# Substitutions in a minibinder against a Lactobacillus acetyltransferase

A protein surface made of strands and loops poses two chemical problems at once. Backbone amides and carbonyls that give up water need new hydrogen-bond partners, while the nonpolar side chains among them need cover that fits. A 90-residue minibinder faced both problems on an acetyltransferase from Lactobacillus.

Target sequence: MTKSELEKLEAGEWYQVDDPEVANRKLQAATLCQEFNSIPENEPAKQEAKAREIFGSASKNLIVHSRLNVDYGKNIHVGDNFLANYNLTVLDIAPVNIGNDVWIGPNTDIYTVNHPLIA

Starting binder sequence: GPDDGPVPIDPRSQPEPVELERPGEELTLFLNRQPIADGEVRARAALVRRKGGVVDIAAASRTVPADDPEAIAEAVEDVVRRALEDVDAL

Computed backbone of the complex, before any changes:
């Protein structure tokens, strides 16, 4: 039962970034973000629903303002009462785990690194 | 309401964050004390832990009377401790 590279990514394990399934997942995440970023700010219920499609998991009372950009989305896990203000970018090539009651201010970048063999 | 909301993580609206060192990880503490209505202060802490490429973020808050400096100091210590415990549990 050998894990695929995409399964390794979702499990927070070492994976090959150039694997075709991983690359396709990144393109899918970009498409979901484009859809999110087209939702007007006066439609917060639609923003919430789309953000829940993007994140790997989210708990109650999720608020995400436009724009949102992520690498995969599936590595992002947020707890209760998460709020992200304008222009959050999360490069979730490794897991991002967020607990309860966290507010992210505008224009915030959160980046991770994949821990492959480093030259 | 906004005054009762979660702890913000916004470097531009806060004092300089504090970097803490633990072996094998980087830990950044965002700490805020905000006066709120009716003579109270809300102490807030957020911790960002970077460990092995993974990013973990936890927060805690506590409200105490503004005219009690010992309660304020205790609240700050409490929210930092709780945020650290929560980030370590992630």
């Amino acid at each position: 039962m050998t894990k695929s590279e995409l399964e390794k990514l979702e499990a927070g394990e070492w994976y090959q970034v150039d694997d075709p399934e991983v690359a396709n997942r990144k393109l899918q995440a970009a498409t979901l973000c484009q859809e999110f970023n087209s939702i007007p700010e006066n439609e917060p219920a639609k923003q919430e629903a789309k953000a829940r499609e993007i994140f790997g998991s989210a708990s109650k009372n999720l608020i995400v303002h436009s724009r949102l950009n992520v690498d995969y989305g599936k590595n992002i896990h947020v707890g209760d009462n998460f709020l992200a203000n304008y222009n959050l970018t999360v490069l979730d090539i490794a897991p991002v785990n967020i607990g309860n009651d966290v507010w992210i201010g505008p224009n915030t970048d959160i980046y991770t690194v994949n821990h492959p063999l480093i030259a | 309401g906004p005054d009762d909301g979660p702890v913000p993580i916004d470097p531009r609206s806060q004092p300089e964050p504090v970097e803490l060192e633990r072996p094998g990880e980087e830990l950044t503490l965002f700490l805020n004390r905000q006066p709120i209505a009716d003579g109270e202060v809300r102490a807030r802490a957020a911790l960002v832990r970077r460990k092995g490429g993974v990013v973990d973020i936890a927060a805690a808050s506590r409200t105490v009377p503004a005219d009690d400096p010992e309660a304020i100091a205790e609240a700050v210590e409490d929210v930092v401790r709780r945020a650290l415990e929560d980030v370590d549990a992630l």

All structures and outcomes here were computed, and none was tested in the laboratory.

The starting binder used two strands. In its first strand, Val7 and Ile9 made backbone hydrogen bonds with the target's Asp101, Trp103 and Gly105. In its fifth, Val55 and Ile57 did the same with the target's Pro95, Asn97 and Gly99. Each candidate carried substitutions in the binder and was made from, and compared with, the running best, initially the starting design.

## Valine in place of Leu90

Valine at the binder's last position was predicted to weaken binding. Leu90, a loop residue, had rested against the target's Asn97 and Gly99, whereas valine reached only Asn97. The shorter side chain probably covered too little surface, and leucine was kept.

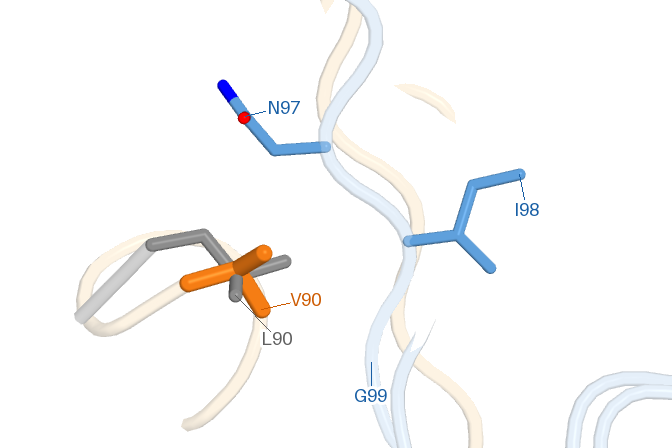
Valine in place of Leu90 near target Asn97, Ile98 and Gly99, with the old side chain gray, the new one orange and target residues blue. Dashes in these pictures mark polar contacts in a single prediction; the text follows the consensus of the predictions, so the two can differ.

## Serine in place of Pro2, leucine in place of Asp56, glycine in place of Ala59

Predicted affinity fell sharply with these substitutions, and the binder could not be placed reliably. Pro2 had made no lasting contact, Ala59 had grazed target residues 100 to 102, and Asp56 had hydrogen-bonded to target Asn97. Leucine's side chain cannot form that bond, and glycine can loosen a strand, but neither cause was isolated.

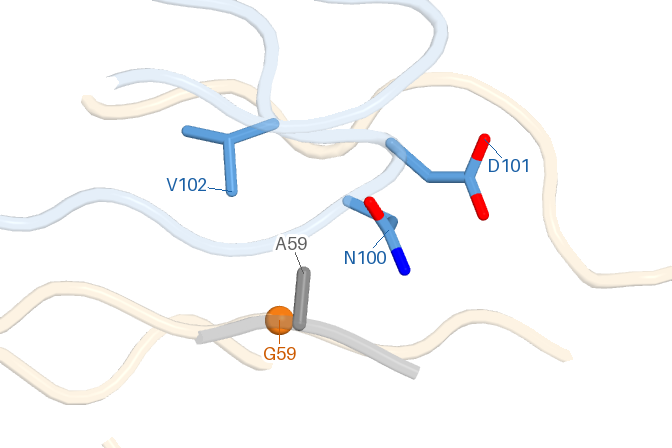
Glycine in place of Ala59, with target Asn100, Asp101 and Val102.

## Serine in place of Val54

Serine here left predicted affinity essentially unchanged. Like valine, it lay against target Pro95, and the binder's neighboring Gly53 gained a backbone hydrogen bond to target Val113. This fifth-strand position apparently did not need a hydrophobic side chain. With no clear gain, valine stayed.

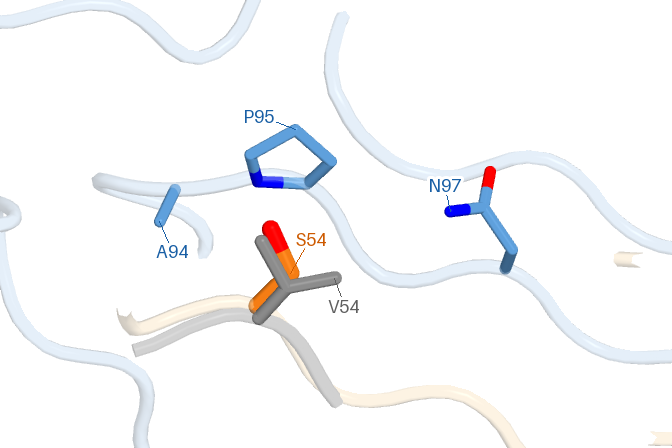
Serine in place of Val54, with target Ala94, Pro95 and Asn97.

## Leucine in place of Ile57

Predicted binding was weaker with leucine, and the candidate was dropped. It preserved the backbone bonds to target Asn97 and Gly99 and the packing on Ile98, but lost touch with Val102. The two residues are isomers, so shape probably mattered: isoleucine branches at its beta carbon, which suits a strand.

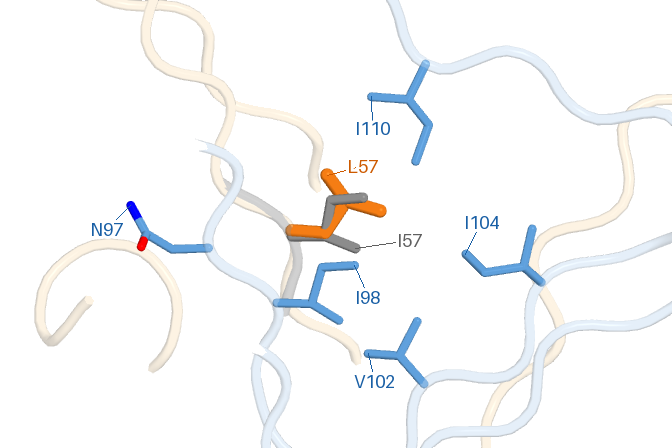
Leucine in place of Ile57, with target Asn97, Ile98, Val102, Ile104 and Ile110.

## Glutamate in place of Arg12

This charge reversal was predicted to be harmless. Arg12, in a loop, had hydrogen-bonded to the backbone of target Pro106, while glutamate made no persistent contact. That bond seemed to add little, though arginine was retained.

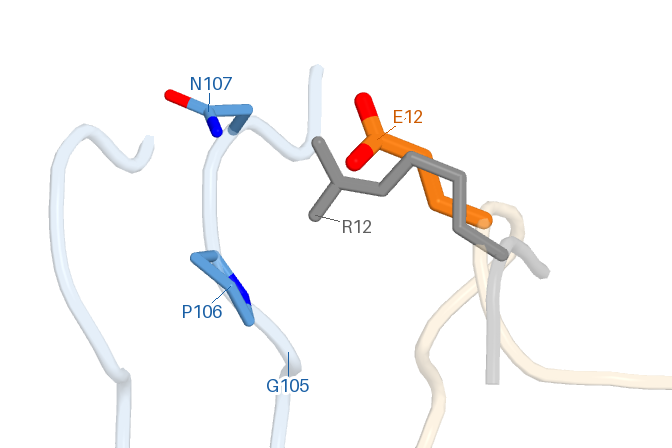
Glutamate in place of Arg12, with target Gly105, Pro106 and Asn107.

## Leucine in place of Pro8

Predicted affinity increased with leucine in the first strand. Proline had only brushed target Trp103, whereas leucine packed against it. A broad indole ring is a good partner for an aliphatic side chain, and removing proline may also have made the strand more regular. This candidate became the running best.

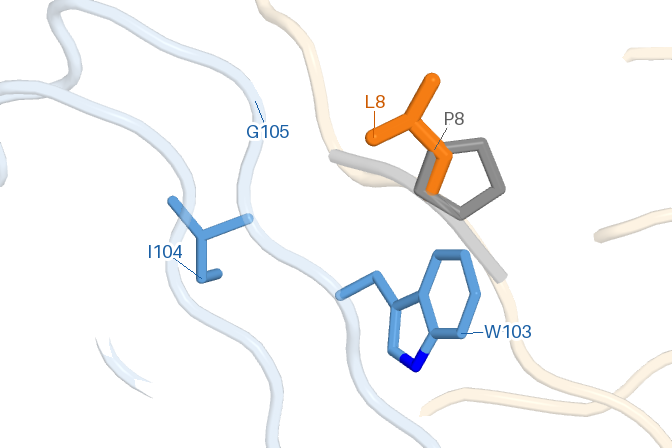
Leucine in place of Pro8, with target Trp103, Ile104 and Gly105.

## Glutamate in place of Leu8, tyrosine in place of Ile9, asparagine in place of Val55

This combination was predicted to weaken binding greatly and was discarded, although the backbone bonds at these positions survived. Glutamate lay against target Gly105 instead of Trp103. Tyrosine kept target Ile104 but lost Val102, and asparagine touched target Ile110 as well as Thr112. Polar groups on nonpolar surface may have been costly, but the individual effects were not separable.

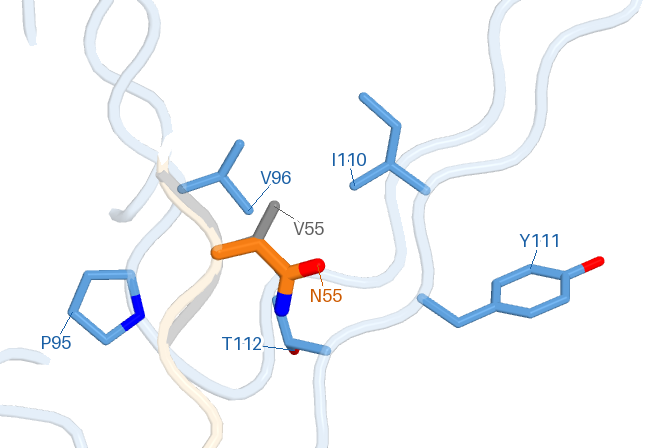
Asparagine in place of Val55, with target Pro95, Val96, Ile110, Tyr111 and Thr112.

## Valine in place of Ile9

Predicted affinity barely moved with valine. It gave up isoleucine's packing on target Val102 and Ile104 but kept the backbone bonds to Trp103 and Gly105. Strand pairing seemed to matter more here than side-chain reach. Isoleucine remained in the running best.

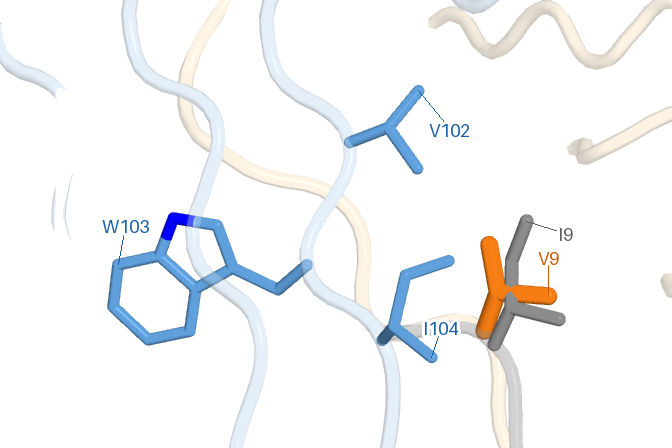
Valine in place of Ile9, with target Val102, Trp103 and Ile104.

## Histidine in place of Gly5, threonine in place of Val55, asparagine in place of Asp56

Together these lowered predicted affinity and were not kept. Histidine, like glycine, hardly met target Asp101, and asparagine preserved the hydrogen bond to target Asn97. Threonine held its backbone bonds but packed on target Val96 instead of Thr112. The binder's Asp4 also came close to target Asp101, so either charge repulsion or altered packing could have contributed.

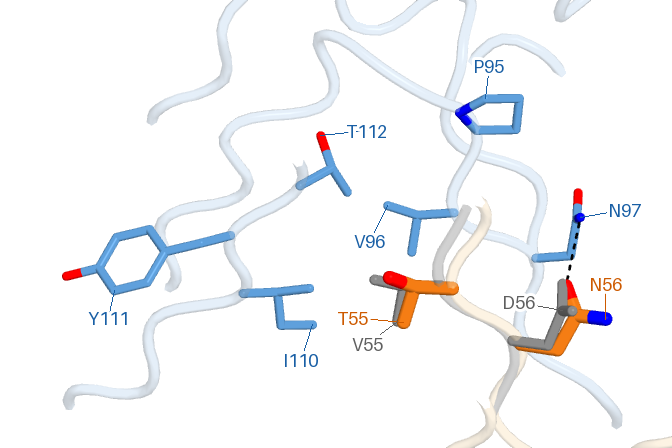
Threonine in place of Val55 and asparagine in place of Asp56, with target residues including Val96, Asn97 and Thr112.

## Leucine in place of Val54, glutamine in place of Ile57, phenylalanine in place of Leu90

Predicted binding was far weaker for this candidate, which had no dependable binding arrangement. Previously Val54 had covered target Pro95, Ile57 had covered Ile98 and Val102, and Leu90 had spanned target residues 97 to 99. A polar amide at the hydrophobic position 57 was a plausible cause, though not an isolated one.

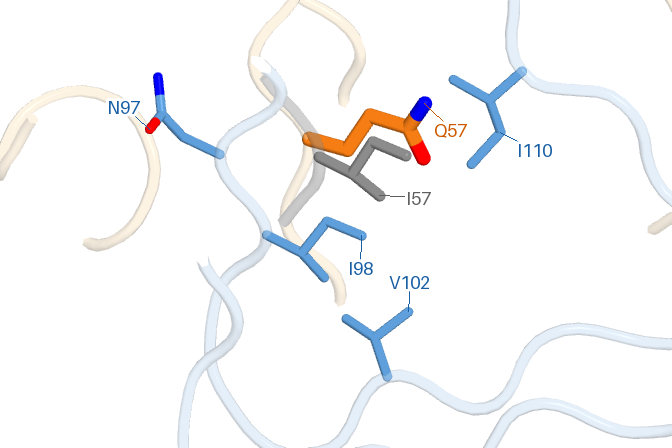
Glutamine in place of Ile57, overlaid on the earlier design's pose, with target Asn97, Ile98, Val102 and Ile110.

## Proline in place of Asp10, phenylalanine in place of Pro11, proline in place of Ile57

These substitutions were predicted to be very harmful, leaving the binder's position uncertain. In the loop, Asp10 had lain against target Gly105 and Pro11 had skimmed Thr108. Proline lacks an amide hydrogen, so at position 57 it could not fully reproduce the pairing with target Asn97 and Gly99, although the loop changes may have contributed too.

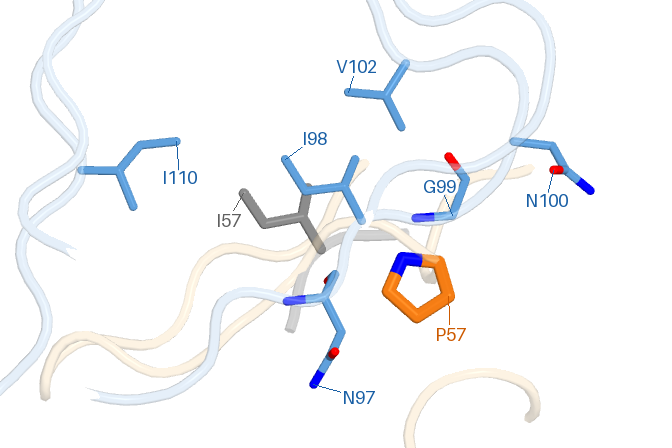
Proline in place of Ile57, overlaid on the earlier design's pose, with target residues including Asn97, Ile98 and Gly99.

## Proline in place of Asp10

On its own, this proline decreased predicted affinity, and aspartate was kept. The contact with target Gly105 disappeared, and a new one between binder Pro2 and target Asn81 did not compensate. The rigid ring perhaps distorted the exit from the first strand.

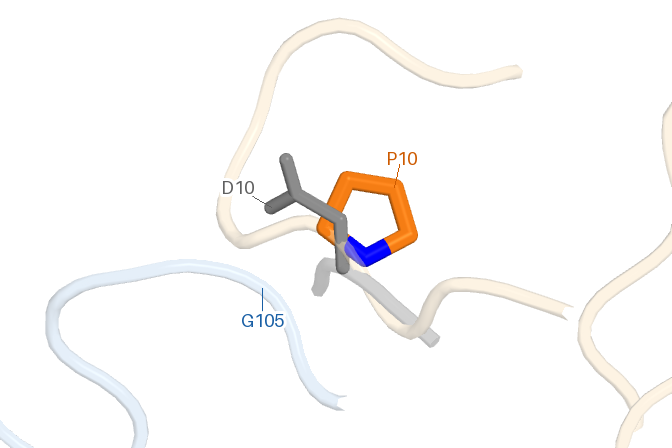
Proline in place of Asp10, with target Gly105.

## Isoleucine in place of Pro6, alanine in place of Val54, tyrosine in place of Leu90

Predicted affinity was lower for this set, which was rejected. Pro6 had packed on target Trp103, but isoleucine only grazed it, and binder Val7 lost its backbone bond to target Asp101. Alanine still met target Pro95. Tyrosine kept target Asn97 but traded packing on Ile98 and Gly99 for a hydrogen bond to Gly99's backbone. Either a frayed first strand or poorer cover by residue 90 could explain the decline.

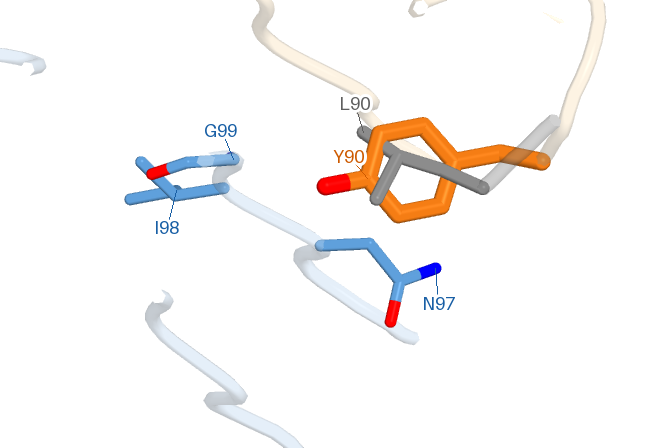
Tyrosine in place of Leu90, with target Asn97, Ile98 and Gly99.

## Tyrosine in place of Leu8, isoleucine in place of Val54, asparagine in place of Ile57

A large drop in predicted affinity followed these substitutions, and no trustworthy complex emerged. They replaced side chains that had covered the target's Trp103, Pro95, and Ile98 and Val102, respectively. Asparagine is polar and a poor strand former, so position 57 was again a suspect, without proof.

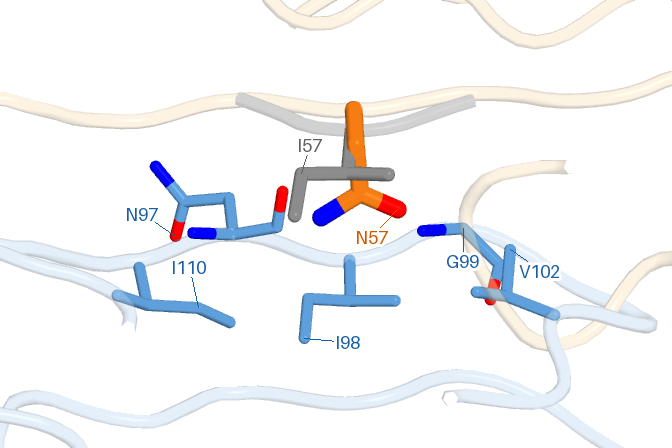
Asparagine in place of Ile57, overlaid on the earlier design's pose, with target residues including Ile98 and Val102.

## Methionine in place of Gln14, glycine in place of Pro15, glycine in place of Asp38

This trio was predicted to strengthen binding, and it became the running best. All three positions were in loops, with no sustained target contact before or after. The contacts did not explain the gain, and no single substitution could be credited.

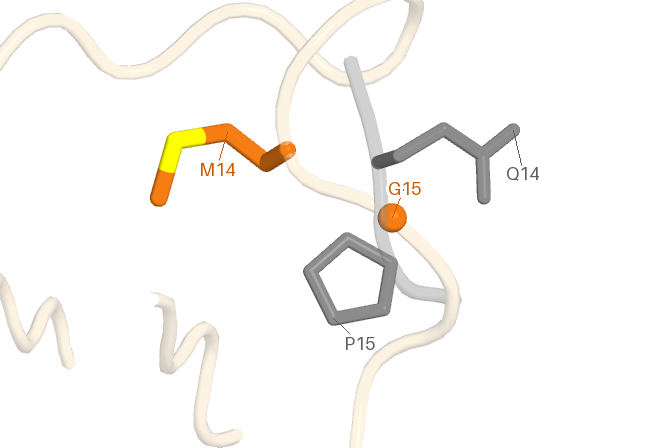
Methionine in place of Gln14 and glycine in place of Pro15, with no target residue near enough to draw.

## Serine in place of Val54

In the new running best, serine was again predicted to be neutral and was not adopted. It met target Pro95 just as valine had, consistent with a tolerant position.

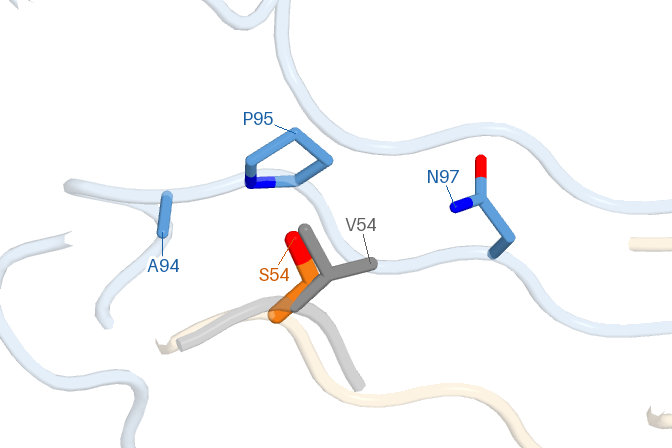
Serine in place of Val54, with target Ala94, Pro95 and Asn97.

## Leucine in place of Arg50

Predicted binding was about as strong with leucine. Arg50, in the fourth strand, had hydrogen-bonded to the backbone of target Tyr111, and leucine made no regular contact. Water may satisfy that backbone nearly as well as arginine did. The running best was unchanged.

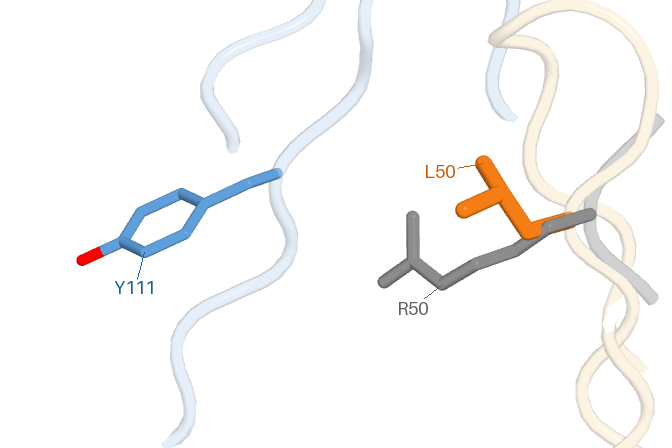
Leucine in place of Arg50, with target Tyr111.

## Threonine in place of Ile9, asparagine in place of Val54, glutamine in place of Ile57

Predicted affinity was much lower with these polar residues, and no convincing placement was found. Ile9 had packed on target Val102 and Ile104, Val54 on Pro95, and Ile57, by this stage, on Ile98 alone. Reducing hydrophobic cover on both strands at once was probably too costly, so the running best stood.

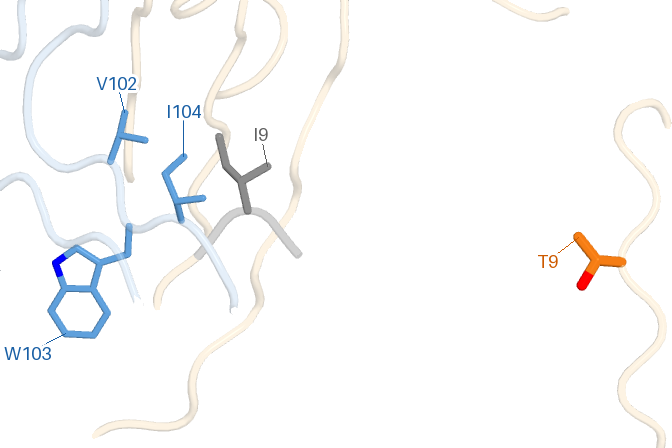
Threonine in place of Ile9, overlaid on the earlier design's pose, with target Val102, Trp103 and Ile104.

## Glutamine in place of Val54

Glutamine made no appreciable difference to predicted affinity and was not carried forward. It lay against target Pro95 as valine and serine had, suggesting that this contact demanded no particular size or polarity.

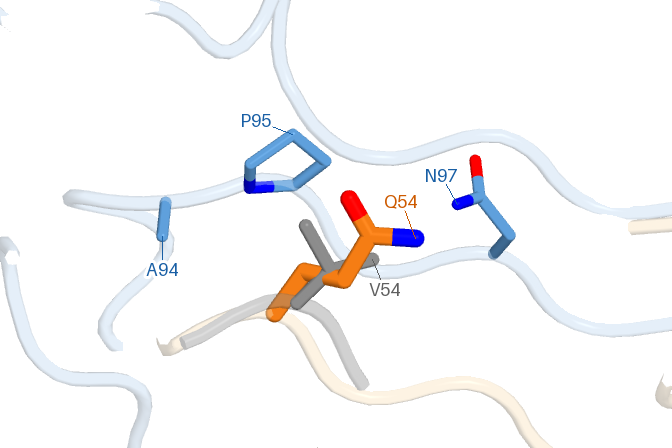
Glutamine in place of Val54, with target Ala94, Pro95 and Asn97.

## The overall best design

The best design combined leucine in place of Pro8, methionine in place of Gln14, and glycine in place of both Pro15 and Asp38. Its predicted binding was far stronger than the starting design's, and its interface was modelled with confidence.

Final binder sequence: GPDDGPVLIDPRSMGEPVELERPGEELTLFLNRQPIAGGEVRARAALVRRKGGVVDIAAASRTVPADDPEAIAEAVEDVVRRALEDVDAL

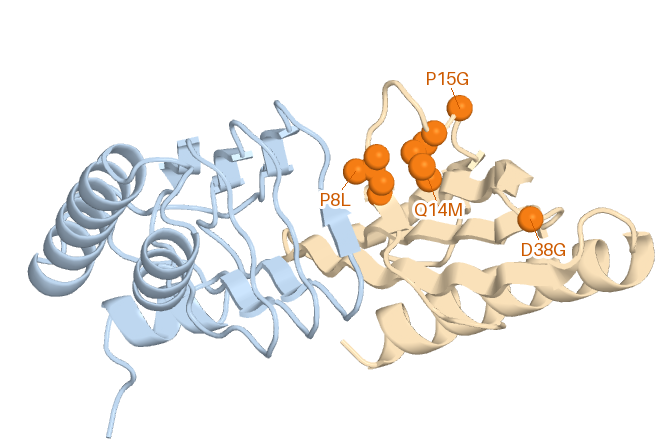
The whole final complex, with the target pale blue, the binder pale orange and side chains that differ from the start as orange spheres.

## What this target wants from a binder

The predictions favored backbone pairing along two binder strands, with residues 7 and 9 bonded to the target's Asp101, Trp103 and Gly105, and residues 55 and 57 to its Pro95, Asn97 and Gly99. Over that framework they favored fitted aliphatic side chains: leucine at 8 against target Trp103, isoleucine at 57 against Ile98, and leucine at 90 across Asn97 to Gly99. Isoleucine or valine served at 9. Keeping Pro6, Val55 and a hydrogen-bonding side chain at 56 looked prudent, although these were changed only in combinations.

Binder position 54 tolerated polar side chains, and the hydrogen bonds from Arg12 and Arg50 each appeared dispensable. The predictions disfavored proline at 8 or 10, valine at 90 and even leucine at 57. Polar residues and proline at 57 also seemed best avoided: they were never tried alone, but every candidate carrying one had far lower predicted affinity.